# A minibinder against a sigma-70 region 4 protein

The starting design was a 67-residue minibinder that laid its second and third helices across a helical surface of its target, an RNA polymerase sigma-70 region 4 domain-containing protein from Acidimicrobiia. All structures and binding effects described here were computed, not measured.

Target sequence: MTAIDDPTARLVQALSDLEAAAQANVQRTRELQRRARALSRSLQAGKNIVDLVTSEEPPRMVELVTSNMAALETTGAEFRAAEALALRAEGLTIEAIADLFGVTRQRISALLKQKAAEPS

Starting design: MEKEIEEIAEELKQAPNMSEDEFFELFDRVVKLYKKAIEEGDSESFKTLLKLLIMFNELYMKFFLIH

Folding the sequences together gives this model.
């Protein structure tokens, strides 16, 4: 049985991925804030915004944010799906899971149909 | 651009009441405006949009990530 076929194993993997994404999020956010403060100082010194932004080294500030949001969305969606499946395997009804998550039954049904995320 | 930024900022106060889809639609609008502000050299809008982008990250973690 592979990890994606075992609800508990899938949930443990989803938690690990979520923790890694959260840690990376903190690091990217700290770097973004550092760059934003430096940019603010350059603008106050009279430097041109187009020149500053077009000279940005990758990853650009906007990419730090979009990468954070994409990683959180992906790992969060997998975690919620894995959690819902684990609870379903423990015998909870869709309605009980919906109540626990604070969402509709339709949303839980969608989560239960969501296939495990592929590693990239 | 300033009025659209103000409208988005106001909508964002309702983040805990948004669906995840609504939240990401709003985020995508801000990313597009951010890029437009750079292309137009609008430094005041740029500063505001950058603050909003950072807020989206914080709000997602607070209200959407787990449940």
């Amino acid at each position: 049985m592979t990890a994606i076929d075992d609800p508990t194993a899938r949930l443990v993997q989803a938690l690990s991925d979520l923790e890694a994404a959260a840690q990376a999020n903190v690091q990217r956010t700290r770097e973004l804030q550092r760059r934003a403060r430096a940019l603010s100082r350059s603008l106050q010194a009279g430097k041109n915004i187009v020149d500053l932004v077009t000279s940005e080294e990758p990853p650009r500030m906007v990419e730090l944010v979009t990468s954070n949001m994409a990683a959180l969305e992906t790992t969060g969606a997998e975690f919620r799906a894995a959690e819902a499946l684990a609870l379903r395997a423990e015998g909870l009804t869709i309605e009980a899971i919906a109540d626990l998550f604070g969402v509709t039954r339709q949303r839980i049904s969608a989560l239960l149909k969501q296939k495990a995320a592929e590693p990239s | 651009m300033e009025k659209e930024i103000e409208e988005i900022a106001e909508e964002l106060k309702q983040a805990p009441n948004m669906s995840e889809d609504e939240f990401f639609e709003l985020f995508d609008r801000v990313v597009k405006l951010y890029k437009k502000a750079i292309e137009e050299g609008d430094s005041e809008s740029f500063k505001t949009l950058l603050k909003l982008l950072i807020m989206f990250n914080e709000l997602y973690m607070k209200f959407f990530l787990i449940h």

Binder helix 2 set Phe23, Phe24 and Phe27 around target Met69. Helix 3 ran from target Leu39 and Ile49 to Leu72, and the binder's tail reached target Phe79 and Phe101. Beside these nonpolar contacts, target Arg80 formed a salt bridge with binder Glu20 and hydrogen bonds with the binder's backbone.

## The Met69 patch and the Arg80 edge

Trial 1 changed binder glutamate 20 to leucine, phenylalanine 27 to alanine and leucine 50 to isoleucine, and predicted affinity decreased sharply. Glu20 had paired with target Arg80, Phe27 had covered target Val65, Thr66 and Met69, and Leu50 had rested on target Ala36 and Met61. The variant could not be placed reliably, and no single substitution could be blamed.

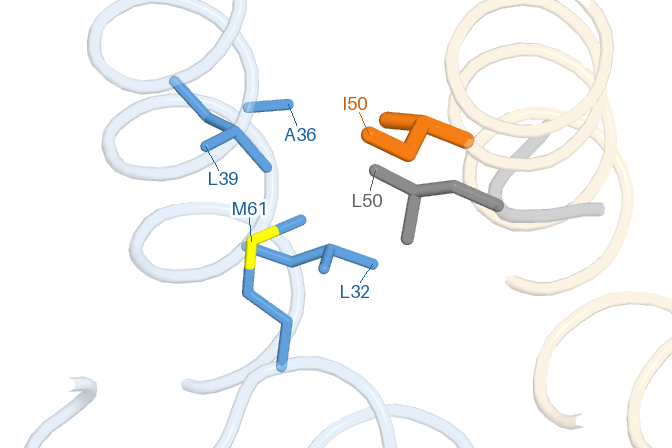
Binder leucine 50 (gray) to isoleucine (orange), with target Leu32, Ala36, Leu39 and Met61 in blue. Each close-up shows one of several predicted models, with close polar atoms joined by dashes; the description keeps to bonds found in a majority of the models.

In trial 2, phenylalanine 23 to valine was strongly disfavored by the calculation. The ring had lain against target Met69, and without it no dependable complex emerged. Aromatic rings pack well against methionine sulfur, and the short, branched valine probably could not reach as far.

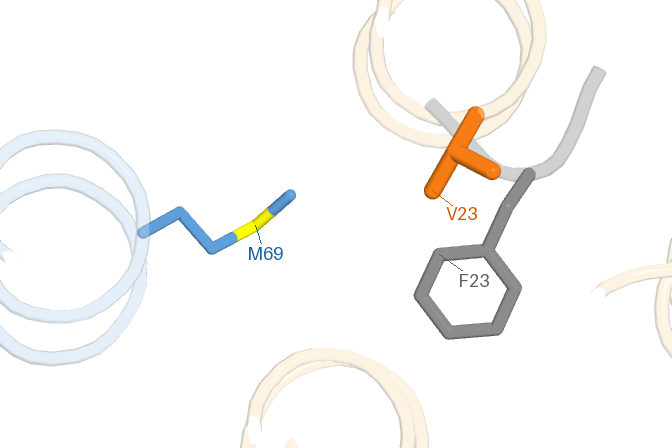
Binder phenylalanine 23 to valine, beside target Met69.

Trial 3, isoleucine 66 to phenylalanine, left predicted affinity about the same and was not kept. The isoleucine had touched target Phe79, while the ring touched Leu18 as well. Extra contact from the tail apparently added little.

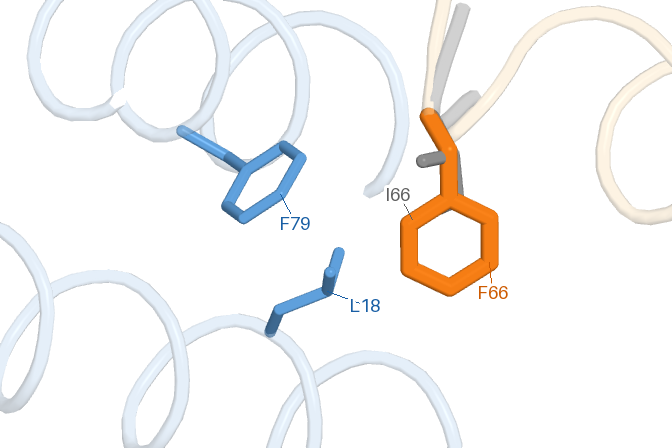
Binder isoleucine 66 to phenylalanine, with target Leu18 and Phe79.

Trial 4 combined glutamate 20 to lysine with phenylalanine 64 to tryptophan and greatly underperformed in silico. Both original residues had engaged target Arg80, Glu20 by charge and Phe64 through its backbone. Lysine might have suited nearby target Glu73 but would be expected to repel Arg80. With no trustworthy structure, its part could not be separated from that of the larger ring.

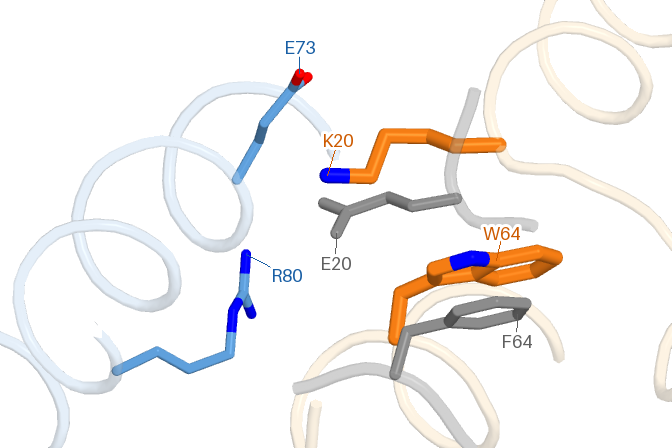
Binder glutamate 20 to lysine and phenylalanine 64 to tryptophan, with target Glu73 and Arg80.

## The nonpolar center and its polar border

In trial 5, serine 43 to alanine, leucine 50 to arginine and isoleucine 54 to glutamate together decreased predicted affinity steeply. Ser43 had only grazed target Ile49, but Leu50 had covered target Ala36 and Met61, and Ile54 had covered target Leu32. No convincing binding mode remained, plausibly because burying charges against these nonpolar residues was costly.

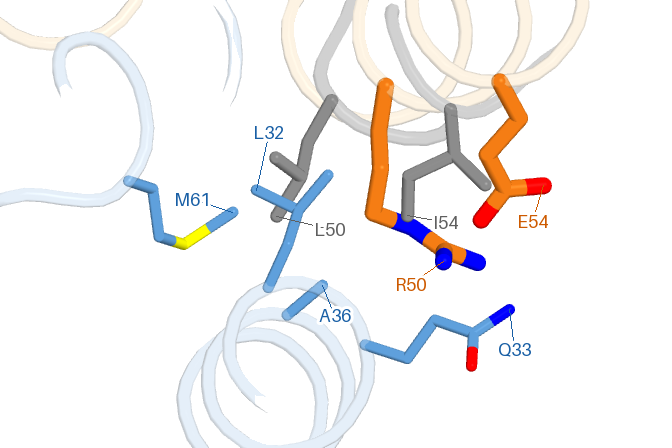
Binder leucine 50 to arginine and isoleucine 54 to glutamate, with target Leu32, Gln33, Ala36 and Met61.

Trial 6 changed phenylalanine 27 to lysine, which the calculation disfavored. Lysine still lay against target Met69 but gave up the ring's contacts with Val65 and Thr66. New packing of binder Phe56 on target Met69 and binder Asn57 on target Asn68 did not compensate. A narrow, charged chain seemed a poor replacement for a broad nonpolar face.

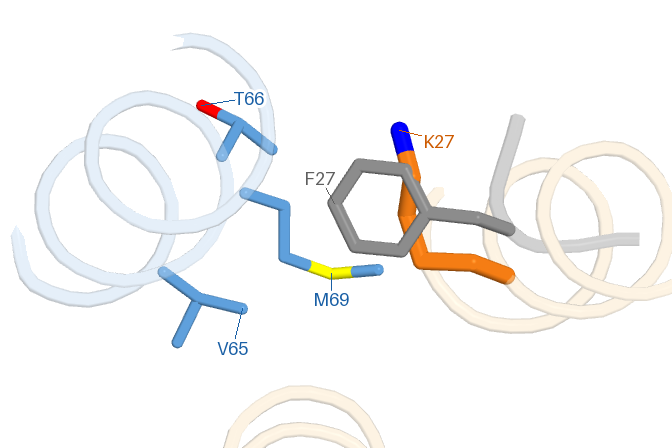
Binder phenylalanine 27 to lysine, with target Val65, Thr66 and Met69.

Glutamate 20 to tryptophan and aspartate 42 to isoleucine, in trial 7, underperformed by a wide margin in silico. Binder Asp42 had made no lasting target contact, whereas tryptophan could not replace the salt bridge from Glu20 to target Arg80. That loss was a plausible cause, though the variant's placement was uncertain and the loop substitution may also have mattered.

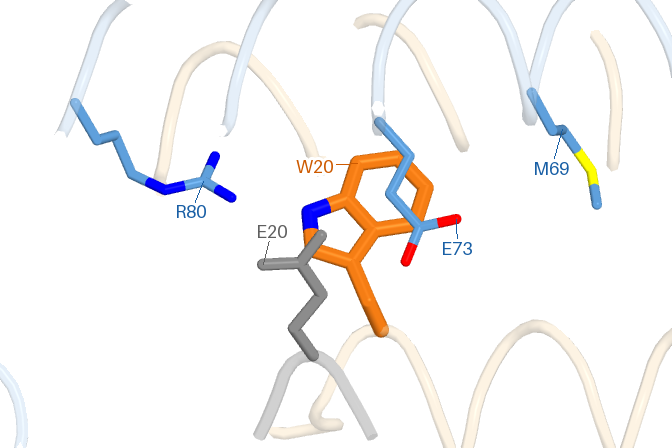
Binder glutamate 20 to tryptophan, with target Met69, Glu73 and Arg80.

Trial 8 changed phenylalanine 64 to methionine alone, and predicted affinity fell sharply. Phe64 had made a backbone hydrogen bond to target Arg80, and the variant had no well-defined position on the target. Since methionine offers the same backbone, that contact did not explain the result. Perhaps the ring helped hold the end of helix 3 in place.

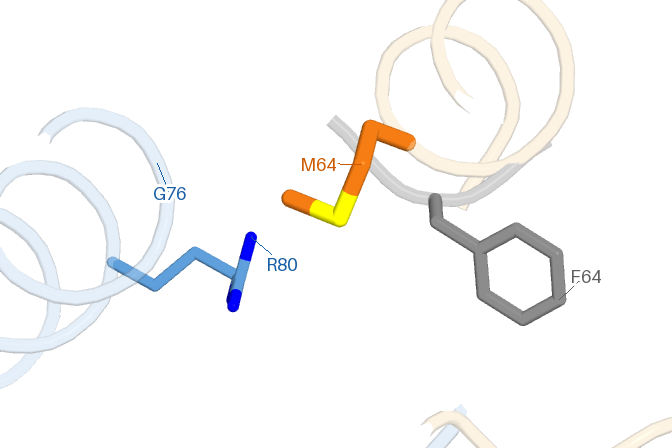
Binder phenylalanine 64 to methionine, overlaid on the earlier design's pose, with target Gly76 and Arg80.

## Along helix 3 and its neighbors

In trial 9, serine 43 to alanine and lysine 47 to methionine were favored by the calculation, and this variant replaced the starting design as the best design so far. Ser43 had merely brushed target Ile49, and Lys47 target Leu43. Now Ala43 and Met47 both rested on Leu43, with Met47 also reaching target Ser40. The pair probably extended the nonpolar interface, though neither was tested alone.

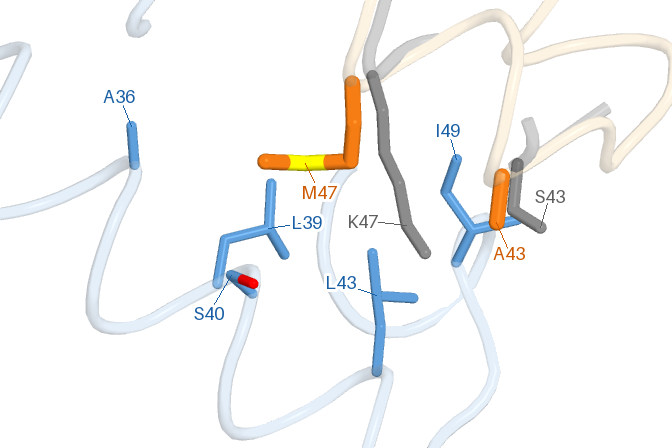
Binder lysine 47 to methionine and serine 43 to alanine, with target Ser40, Leu43, Ile49 and their neighbors.

Trial 10 changed alanine 43 to tyrosine, phenylalanine 46 to arginine and leucine 53 to tyrosine, with a large decrease in predicted affinity. Ala43 had met target Leu43, Phe46 had sat among target Leu39, Ile49 and Val53, and Leu53 had met target Val65. No reliable complex was found. A charge in that nonpolar cluster or crowding by the tyrosines could have been responsible.

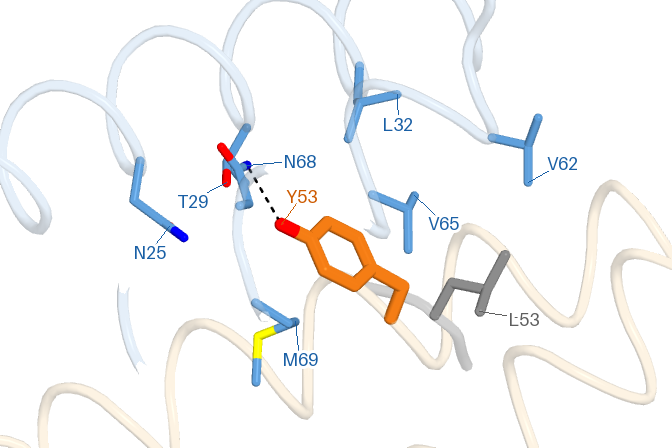
Binder leucine 53 to tyrosine, among target residues including Leu32, Val65, Asn68 and Met69.

Methionine 47 to isoleucine with phenylalanine 56 to valine, in trial 11, underperformed the best design so far in silico. Ile47 kept target Leu43 but lost Ser40, while position 56 only skimmed target Met69 with either residue. Binder Tyr60 lost target Glu73, although binder Val31 gained target Val62 and binder Met61 gained target Asn25. Shorter reach at either substituted position may have contributed.

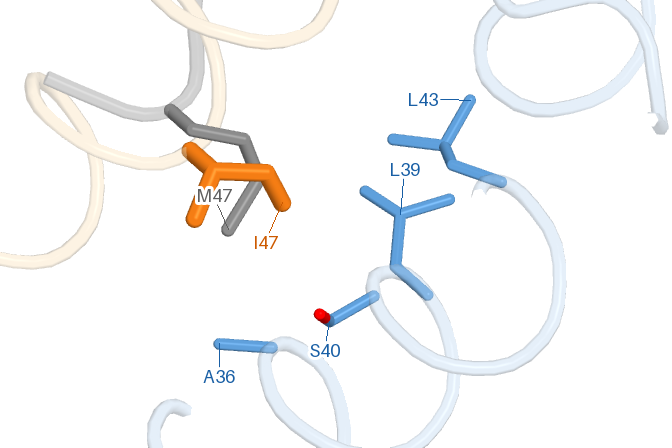
Binder methionine 47 to isoleucine, with target Ala36, Leu39, Ser40 and Leu43.

Trial 12 introduced glutamate 20 to aspartate, tyrosine 34 to arginine and leucine 65 to proline, a set the calculation strongly disfavored. Tyr34 had covered target Val62, and Leu65 had lain against target Leu18 and Leu72 while its backbone bonded to Arg80. The variant's placement was unresolved. A shorter acid reaching for Arg80, a charge beside Val62 and a backbone constrained by proline were all possible liabilities.

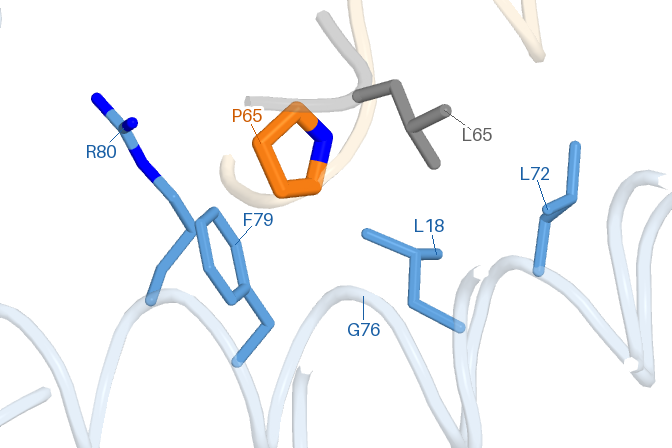
Binder leucine 65 to proline, with target Leu18, Leu72, Gly76, Phe79 and Arg80.

In trial 13, isoleucine 54 to methionine increased predicted affinity and was carried forward. Methionine preserved the contact with target Leu32 and added Gln33, although binder Phe23 slipped from target Met69. Here the gain belonged to one substitution. The longer, unbranched chain probably fitted the surface better, and methionine is also well suited to a helix.

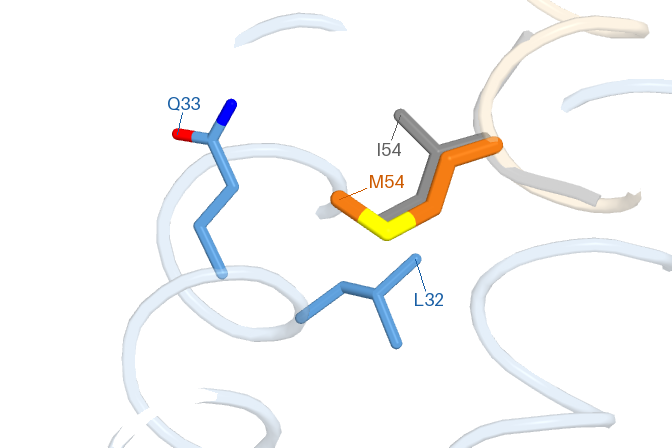
Binder isoleucine 54 to methionine, with target Leu32 and Gln33.

## The cluster around target Val53

Trial 14 changed phenylalanine 46 to tryptophan and binder methionine 61 to threonine, with no appreciable shift in predicted affinity, and neither was kept. Trp46 covered target Leu39, Ile49 and Val53 as phenylalanine had, while Thr61 traded packing against target Leu72 for glancing contact with it and Asn25. Binder Phe23, Met47 and Leu50 regained target Met69, Ser40 and Met61, respectively, and binder Phe56 lost Met69. The gains and losses may have balanced.

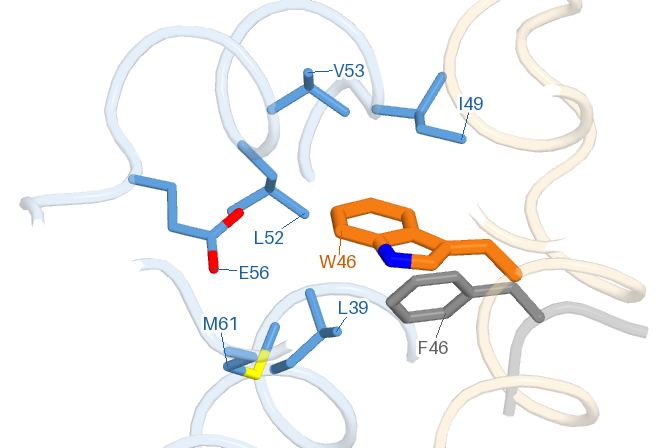
Binder phenylalanine 46 to tryptophan, among target residues including Leu39, Ile49 and Val53.

Trial 15 paired glutamate 20 to leucine with phenylalanine 46 to aspartate and was heavily disfavored by the calculation. In the best design so far, Glu20 formed salt bridges with target Arg80 and Arg107, which leucine hardly reached. Asp46 lost target Val53 and only grazed Leu39 and Ile49. A new hydrogen bond from binder Tyr60 to target Arg80 did not make up the difference. Both sites appeared mismatched, with a hydrocarbon facing charges and an acid facing hydrocarbons.

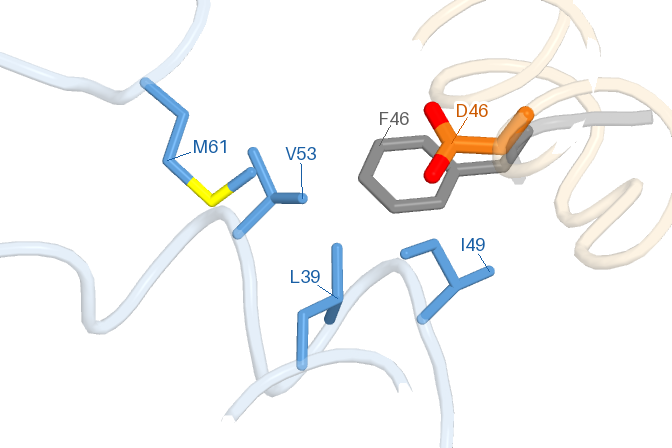
Binder phenylalanine 46 to aspartate, with target Leu39, Ile49, Val53 and Met61.

## The rim and the positions beyond it

Arginine 29 to tyrosine, isoleucine 38 to valine and threonine 48 to lysine, in trial 16, outperformed the best design so far in silico, and all were retained. Val38 met target Val53 as isoleucine had, and binder positions 29 and 48 had no persistent target contact before or after. Binder Phe23 returned to target Met69, but contacts at the substituted positions did not explain the gain.

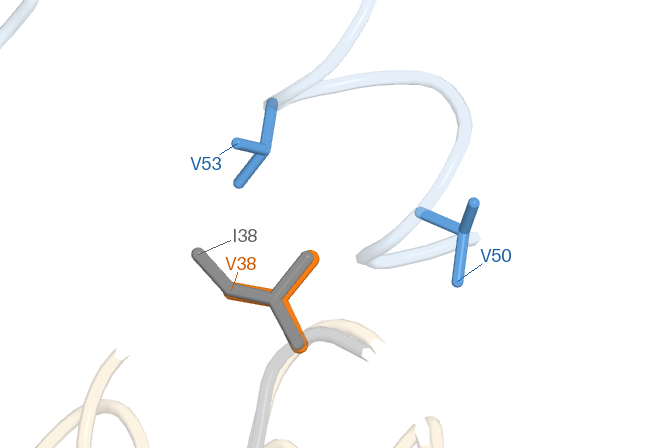
Binder isoleucine 38 to valine, with target Val50 and Val53.

In trial 17, alanine 9 to isoleucine and isoleucine 66 to phenylalanine were roughly neutral in the calculation and were not adopted. Position 9, on binder helix 1, stayed off the interface, and either residue at 66 leaned on target Phe79. As in trial 3, the ring offered no evident advantage.

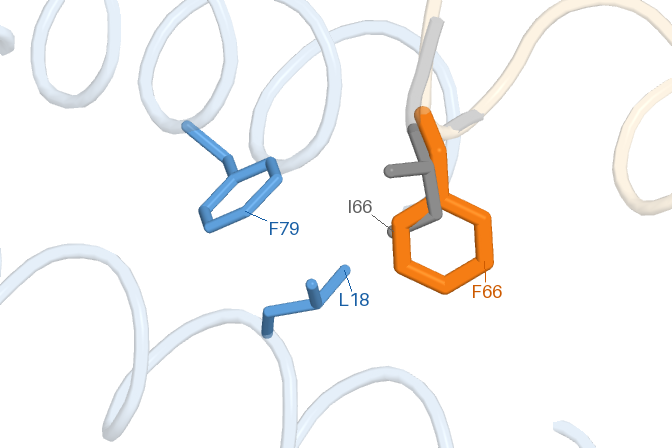
Binder isoleucine 66 to phenylalanine, beside target Leu18 and Phe79.

Trial 18 changed leucine 49 to alanine and lysine 62 to glutamate, and predicted affinity decreased. Neither binder position touched the target consistently in either form, yet binder Phe23 and Phe56 both lost target Met69. The effect was presumably indirect, perhaps through looser packing within the binder or its altered charge.

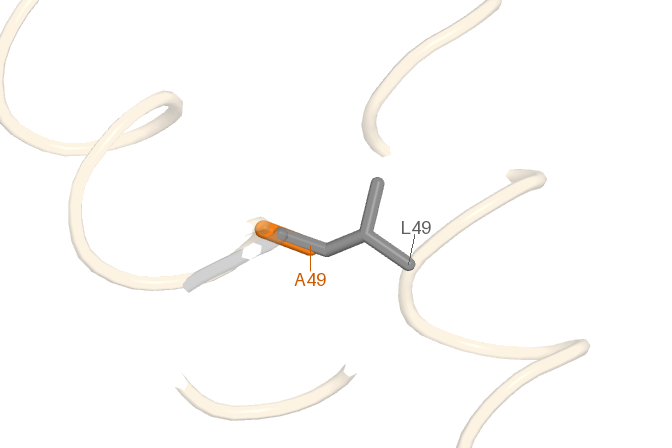
Binder leucine 49 to alanine, with no target residue near enough to be drawn.

## The interface as a whole

The best design overall came from trial 16 and far outperformed the start in silico. It carried Ala43 and Met47 from trial 9, Met54 from trial 13, and Tyr29, Val38 and Lys48 from trial 16.

Final design: MEKEIEEIAEELKQAPNMSEDEFFELFDYVVKLYKKAVEEGDAESFMKLLKLLMMFNELYMKFFLIH

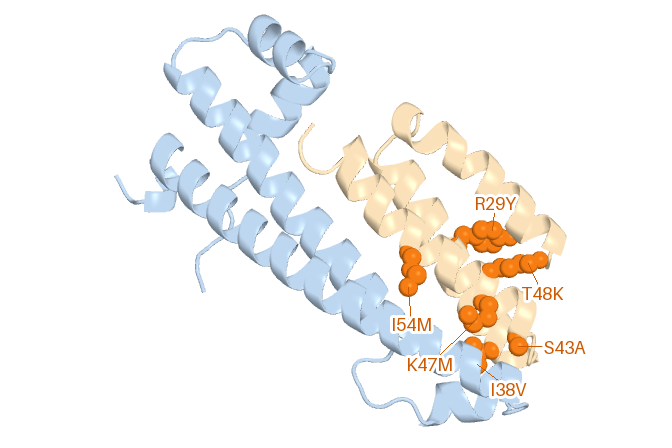
The final complex, with the target in pale blue, the binder in pale orange and side chains that differ from the start as orange spheres.

The predictions favored a long nonpolar binder face with a polar anchor at one end. Single substitutions supported phenylalanine at binder positions 23 and 27 over target Met69, phenylalanine at 64 near target Arg80, and methionine at 54 against target Leu32 and Gln33. Combined substitutions suggested alanine at 43 with methionine at 47 beside target Leu43, an aromatic ring at 46, leucines at 50, 53 and 65, and glutamate at 20 facing Arg80. Binder position 66 accepted isoleucine or phenylalanine.

The calculation disfavored designs that put charges on the nonpolar face, at binder positions 27, 46, 50 or 54, that removed the rings at 23, 27 or 64, or that replaced Glu20, although that residue was never changed alone. The gains that contacts could explain came from keeping this core and reaching a little farther across the target with flexible nonpolar side chains.